Scientist: The target is a STAS/SEC14 domain-containing protein from Pseudomonadota: MGHTVFLSDCGRFVGCRVHEDVTIERARRFTEDTVAFGKARRITLFLYDVRGARNIETVFHNYRFANEDMARLNVNRAGSVAVVTDPDDHSHDFVETAVRNAGYDVRMFGDYDSAVCWLLTRQRPALGAQQ

The starting nanobody is: QVQLQESGGGLEQAGDSLRLSCAASGLPSSTYISGWFRQAPGKEREFVAYISSSGGSTYYTNSVKGRFTISRDNAKNTVYLQMNSLKPEDTAVYYCARARYGRLNRNPGNVDYWGQGTQVTVSS

Predicted complex (target, then binder):
Amino acid sequence: MGHTVFLSDCGRFVGCRVHEDVTIERARRFTEDTVAFGKARRITLFLYDVRGARNIETVFHNYRFANEDMARLNVNRAGSVAVVTDPDDHSHDFVETAVRNAGYDVRMFGDYDSAVCWLLTRQRPALGAQQ
Amino acid sequence: QVQLQESGGGLEQAGDSLRLSCAASGLPSSTYISGWFRQAPGKEREFVAYISSSGGSTYYTNSVKGRFTISRDNAKNTVYLQMNSLKPEDTAVYYCARARYGRLNRNPGNVDYWGQGTQVTVSS
Repeated sequence: MGHTVFLSDCGRFVGCRVHEDVTIERARRFTEDTVAFGKARRITLFLYDVRGARNIETVFHNYRFANEDMARLNVNRAGSVAVVTDPDDHSHDFVETAVRNAGYDVRMFGDYDSAVCWLLTRQRPALGAQQ
Repeated sequence: QVQLQESGGGLEQAGDSLRLSCAASGLPSSTYISGWFRQAPGKEREFVAYISSSGGSTYYTNSVKGRFTISRDNAKNTVYLQMNSLKPEDTAVYYCARARYGRLNRNPGNVDYWGQGTQVTVSS
């Protein structure tokens, strides 16, 4: 299986573990699945775990993903996304820059725990919604 | 106001050990990735090590792997760098760093707070 979408144990974010190297077609698929899963649950916090998966896509296709595909796939601009990479994996650097320049709150991390910690500070729906 | 204060620098002989400390005030320790950088005379600041906000994950530059250990005590809001088997090449000003996100080895521009630095000098 190319990716696995899951609800976090705390229920506050949706995760996607990516099992294969990232192409634009694979990124469209796992993004679509992950966004749909989160929308069904009214969750706006997302974690993509790409450790062990390199981005093998061209600069042009990554730019198009950030500037066209994310809007087409209804990625929520008000939500937040943490991406977990291997610490020395350079292959995701461009897409991070491109998606941030396109106006999305996306941040990279070299470990899962720091990513979750940051992600949970971005939104407190139960507390913030009632205030 | 956030402040980071390094301590423990000094003059050592090659082969000796030294432990640096970085105490923070004005920020919650458990929400920050922490790291150490160093700058030798005439060189650019370079990444040494970082530790995840929980302390569960660490990453080191290749030249210090096996000799240096980064750790943290979140109750004391303090990050440590244990420097064993010191070499003259380790001579530098050492800076501690805190960041909310990022891989500090990839982009030090993500650092939110820097310390003022502590000098480590290793003689042969």

Colleague: All the structures and binding effects here are computed, and none is measured.

Scientist: What does S54→N + R103→A do to the nanobody?

Colleague: Computed binding goes down sharply. In the starting design, our reference, S54 in CDR2 hydrogen-bonds to target D113. R103 in CDR3 forms a salt bridge with target D93, hydrogen-bonds to target T85 and the D89 backbone, and lies against target P87, F109 and G110. The variant has no reliable pose, and neither substitution can be blamed alone.

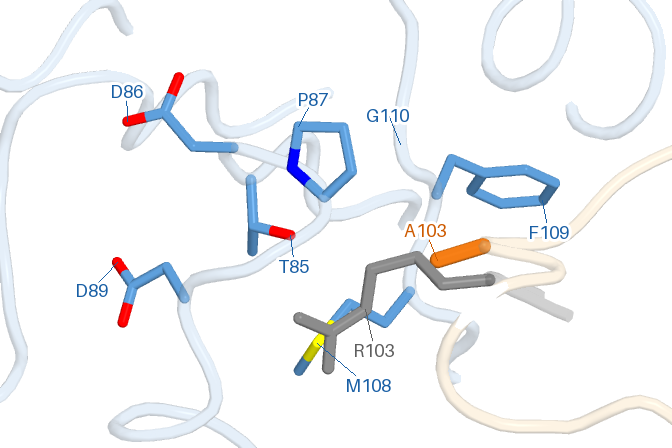
Binder R103→A is shown near target T85, P87, D89 and F109, with the old side chain gray, the new one orange and target residues blue. In every panel, a dashed line is a polar contact in that particular model; a bond that most other predictions lack is treated as absent in the text.

Scientist: How about I33→S in CDR1?

Colleague: It is predicted to bind far worse. I33 rests against target F109 and S114, and with serine the nanobody cannot be placed with confidence. A small polar side chain probably leaves that aromatic ring poorly covered.

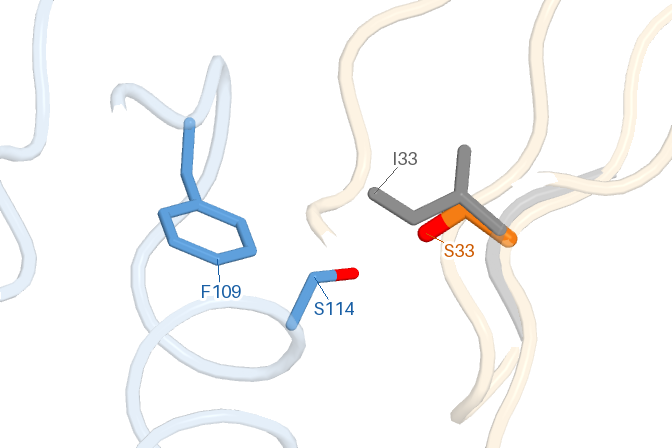
Binder I33→S is laid onto the reference pose beside target F109 and S114.

Scientist: And Y50→S + S52→D in CDR2?

Colleague: The calculation strongly disfavors the pair. Y50 grazes target P87 and G110, while S52 sits against target D111. No dependable pose emerges afterward. Aspartate may repel the acidic target residue, though losing the tyrosine ring could also matter.

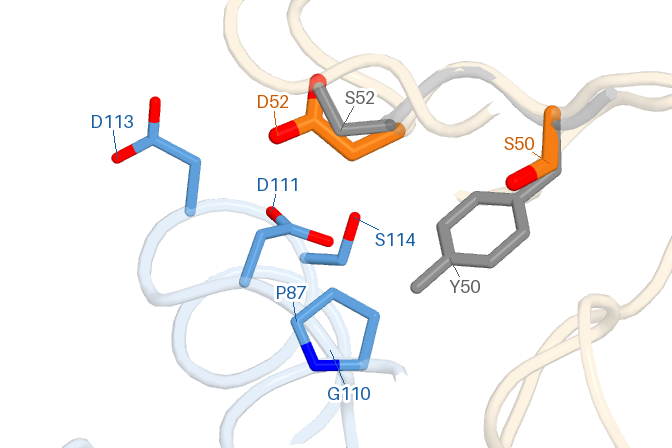
Binder Y50→S + S52→D is overlaid on the reference pose near target P87, G110, D111 and D113.

Scientist: What happens with S30→E + G56→R?

Colleague: The modelled interaction gets stronger, and this design becomes the reference. In CDR2, G56 has no steady contact, whereas R56 forms a salt bridge with D113 on a target helix. Position 30 in CDR1 only brushes target C117, before and after. The new charge pair is a plausible explanation, although neither substitution is tested alone.

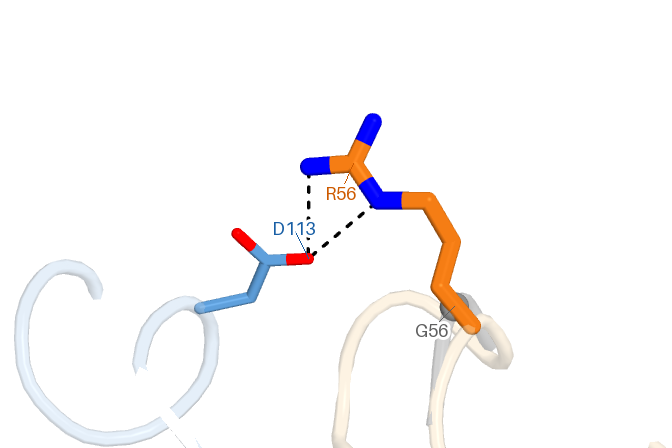
Binder G56→R is shown with target D113.

Scientist: From there, what about R56→Y + Y101→F?

Colleague: That is predicted to destabilize the complex greatly. Y56 hardly reaches target D113, so the salt bridge disappears. In CDR3, F101 still lies against target R107 and F109 and adds target W118, but loses tyrosine's hydrogen bond to that arginine. The extra nonpolar contact apparently cannot repay the polar losses.

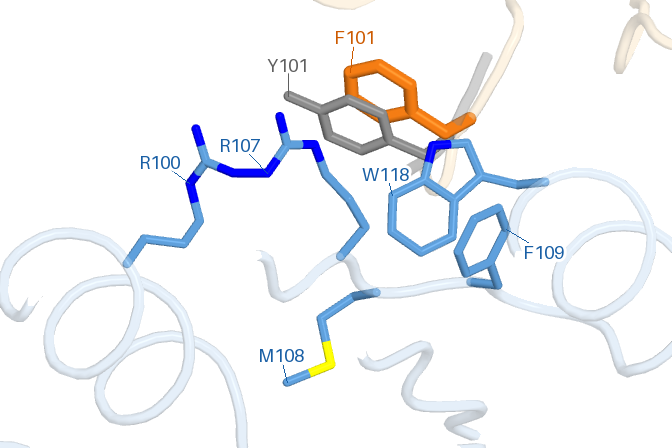
Binder Y101→F is shown among target R107, F109 and W118.

Scientist: What does S52→K do?

Colleague: Computed binding falls steeply. Serine fits against target D111, and the lysine variant yields no trustworthy pose. Although its charge complements aspartate, lysine may simply be too long for this spot.

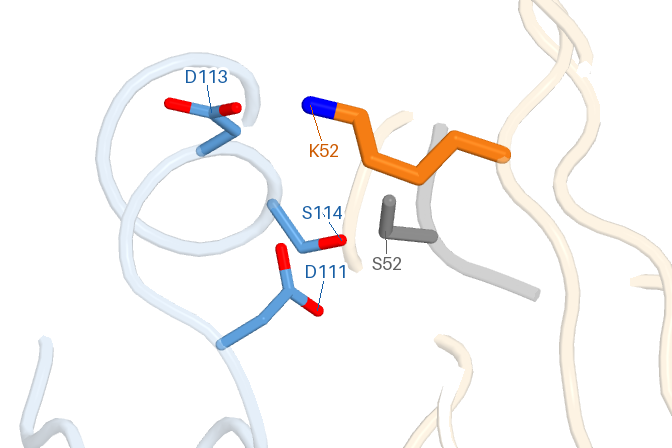
Binder S52→K is shown near target D111, D113 and S114.

Scientist: How does I33→V + Y101→I + R103→W fare?

Colleague: It is predicted to bind much worse, with no convincing placement. Valine shortens the side chain next to target F109, isoleucine removes the ring and hydroxyl that engage target R107, and tryptophan cannot replace R103's salt bridges to target D93 and E96. Any of these could contribute.

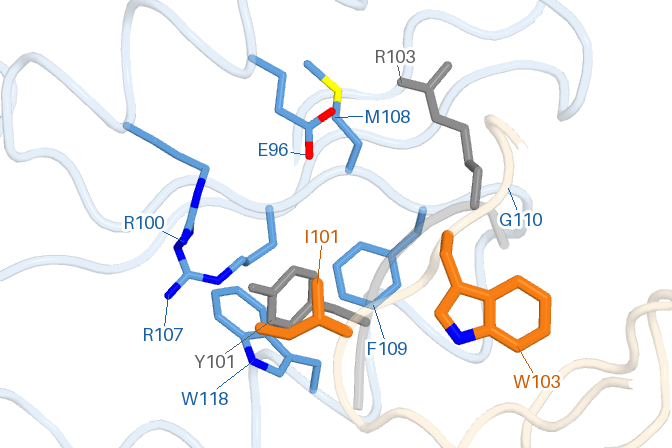
Binder Y101→I + R103→W is superimposed on the reference pose near target E96, R107, M108 and F109.

Scientist: And R56→G + N105→D?

Colleague: The modelled interaction gets far weaker, and the pose is uncertain. Glycine gives up the salt bridge to target D113. N105 in CDR3 hydrogen-bonds to the backbone of target P87, and aspartate lacks the amide that can donate such a bond. Since the starting design has a defined interface with G56, the aspartate is suspect too.

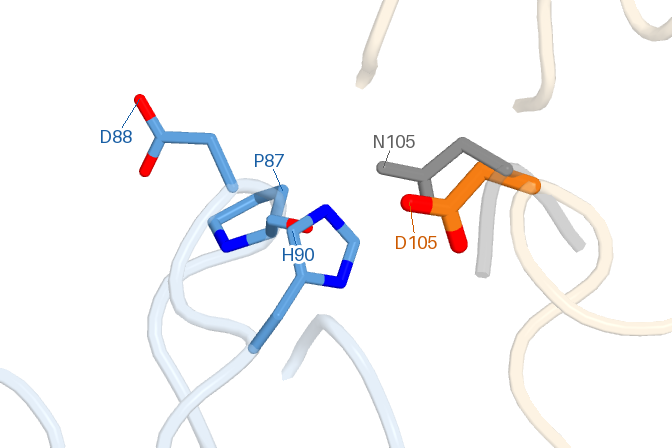
Binder N105→D is shown beside target P87, D88 and H90.

Scientist: What about R100→W + R103→H, both in CDR3?

Colleague: This design is heavily disfavored by the calculation. Binder R100 only skims target F109, W118 and T121, while R103 has its salt bridges and hydrogen bonds. The new rings may fit poorly, but without a credible pose that remains a guess.

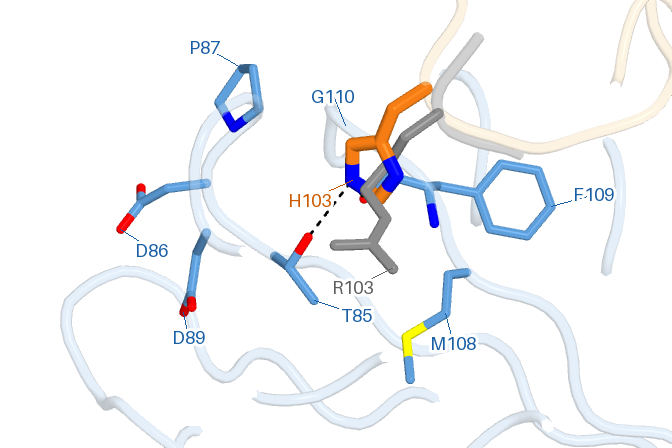
Binder R103→H is shown near target T85, P87, D89 and F109.

Scientist: What comes of Y101→F + N105→Q?

Colleague: Computed binding goes down. F101 stays against target R107 and F109 but loses the hydrogen bond. The longer Q105 loses its bond to the target P87 backbone and merely grazes target P87 and D88. Elsewhere, binder Y50 gains a hydrogen bond to target D111, and binder I33 leaves target S114. Even conservative substitutions seem to upset these polar contacts.

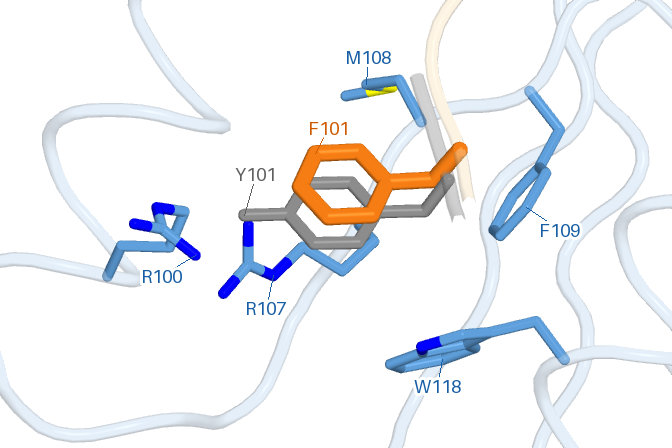
Binder Y101→F is shown with target R107, M108 and F109.

Scientist: And R103→T by itself?

Colleague: It is predicted to bind worse. Threonine keeps only the contact with target F109, giving up arginine's salt bridges and hydrogen bonds. Nearby, binder R106 trades its hydrogen bond to target H90 for bonds to target T85 and the D86 and P87 backbones, which apparently does not make up the difference.

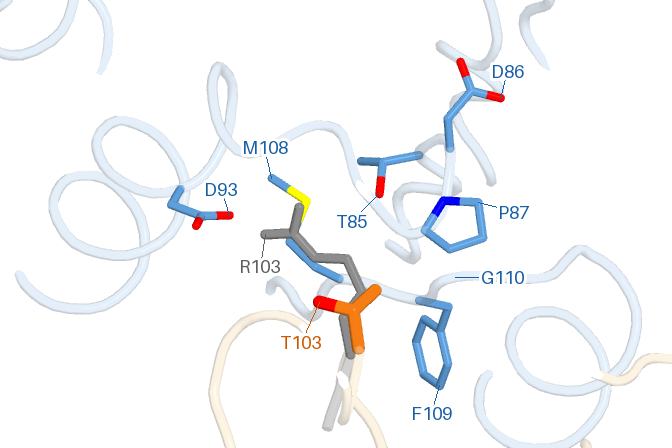
Binder R103→T is shown near target T85, P87, D93 and F109.

Scientist: What about R103→V?

Colleague: Valine is predicted to stabilize the complex, and it joins the reference. It loses arginine's polar bonds but nestles against target P87, M108, F109 and G110. Binder R106 makes the same trade as with threonine, so that shift alone cannot explain the gain. Valine resembles threonine with a methyl replacing the hydroxyl, which suggests that a compact nonpolar side chain suits this largely hydrophobic patch.

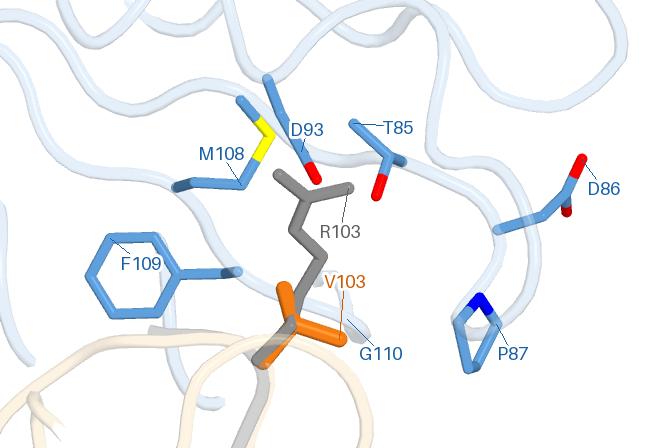
Binder R103→V is shown among target P87, M108, F109 and G110.

Scientist: How does I33→L + Y101→F compare with that?

Colleague: The modelled interaction gets weaker. L33 keeps target S114 but loses target F109, perhaps because leucine branches differently. F101 retains its contacts with target R107, F109 and W118, again without the hydrogen bond. Every design with F101 is disfavored, though each carries another substitution.

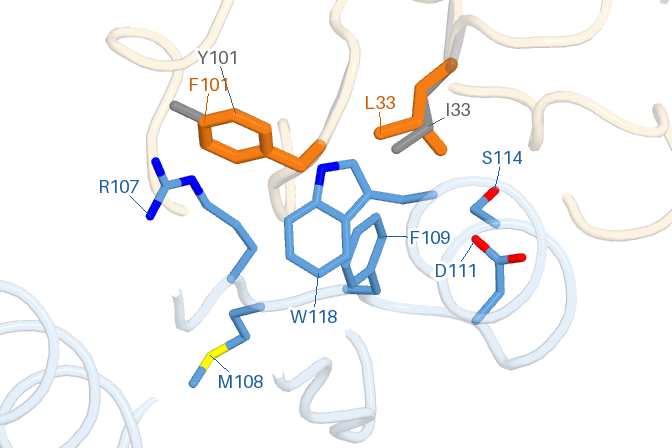
Binder I33→L + Y101→F is shown near target R107, F109, S114 and W118.

Scientist: And S54→G + N107→D + P108→Q?

Colleague: Computed binding goes up, making this the reference. G54 hydrogen-bonds to target D113 through its backbone, replacing serine's bond. Binder S52 now touches and hydrogen-bonds to that aspartate too, and binder Y50 bonds to the target G110 backbone. There are losses as well: binder I33, Y101 and R106 let go of target F109, W118 and the D86 backbone, respectively.

Glycine may let CDR2 wrap more closely around target D113. Binder positions 107 and 108 in CDR3 have no steady contact before or after, but they could act through loop shape or charge, so the gain belongs to the set.

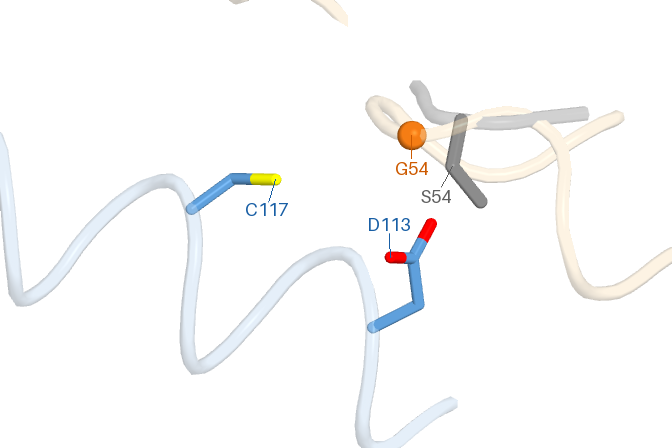
Binder S54→G is shown beside target D113 and C117.

Scientist: What does R56→K + S57→V + G102→S do?

Colleague: It is predicted to destabilize the complex severely, leaving no clear pose. In the reference, R56 pairs with target D113, S57 in CDR2 touches target D111, and G102 in CDR3 bonds backbone to backbone with M108 on a target strand. Lysine changes the charged group's shape, valine puts a nonpolar group beside an acid, and serine may crowd the strand. Their effects cannot be separated.

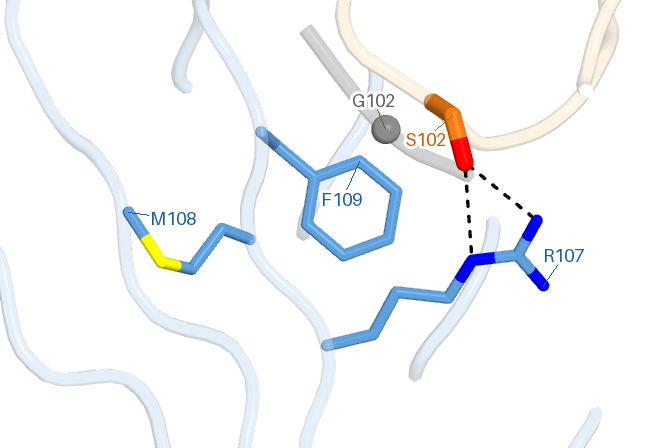
Binder G102→S is shown with target R107, M108 and F109.

Scientist: Which design comes out best overall?

Colleague: The one carrying S30→E + S54→G + G56→R + R103→V + N107→D + P108→Q. It is predicted to bind far better than the start, with a confidently modelled interface: QVQLQESGGGLEQAGDSLRLSCAASGLPSETYISGWFRQAPGKEREFVAYISSGGRSTYYTNSVKGRFTISRDNAKNTVYLQMNSLKPEDTAVYYCARARYGVLNRDQGNVDYWGQGTQVTVSS

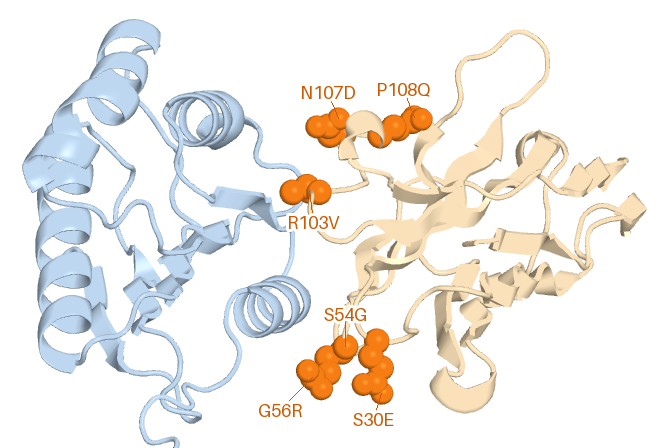
The whole final complex shows the target in pale blue, the binder in pale orange and side chains that differ from the start as orange spheres.

Scientist: So what does this target want from a binder?

Colleague: Around target D111 and D113, the predictions favor a CDR2 with small residues at 52 and 54, backbone hydrogen bonds from G54 and G55, and arginine at 56 for a salt bridge. Along the target strand from R107 to F109, they favor Y101 with its ring and hydroxyl, G102 for backbone pairing, and compact, nonpolar V103. Binder N105 offers an amide to the target P87 backbone, binder R106 supplies a positive charge for target D93, and binder I33 provides branched bulk against target S114.

The predictions disfavor serine at binder position 33, lysine at 52 and threonine at 103, each tested alone. More tentatively, because the evidence comes from combined substitutions, they argue against acids at 52 or 105, rings at 103, a side chain at 102, and losing either R56 or the Y101 hydroxyl.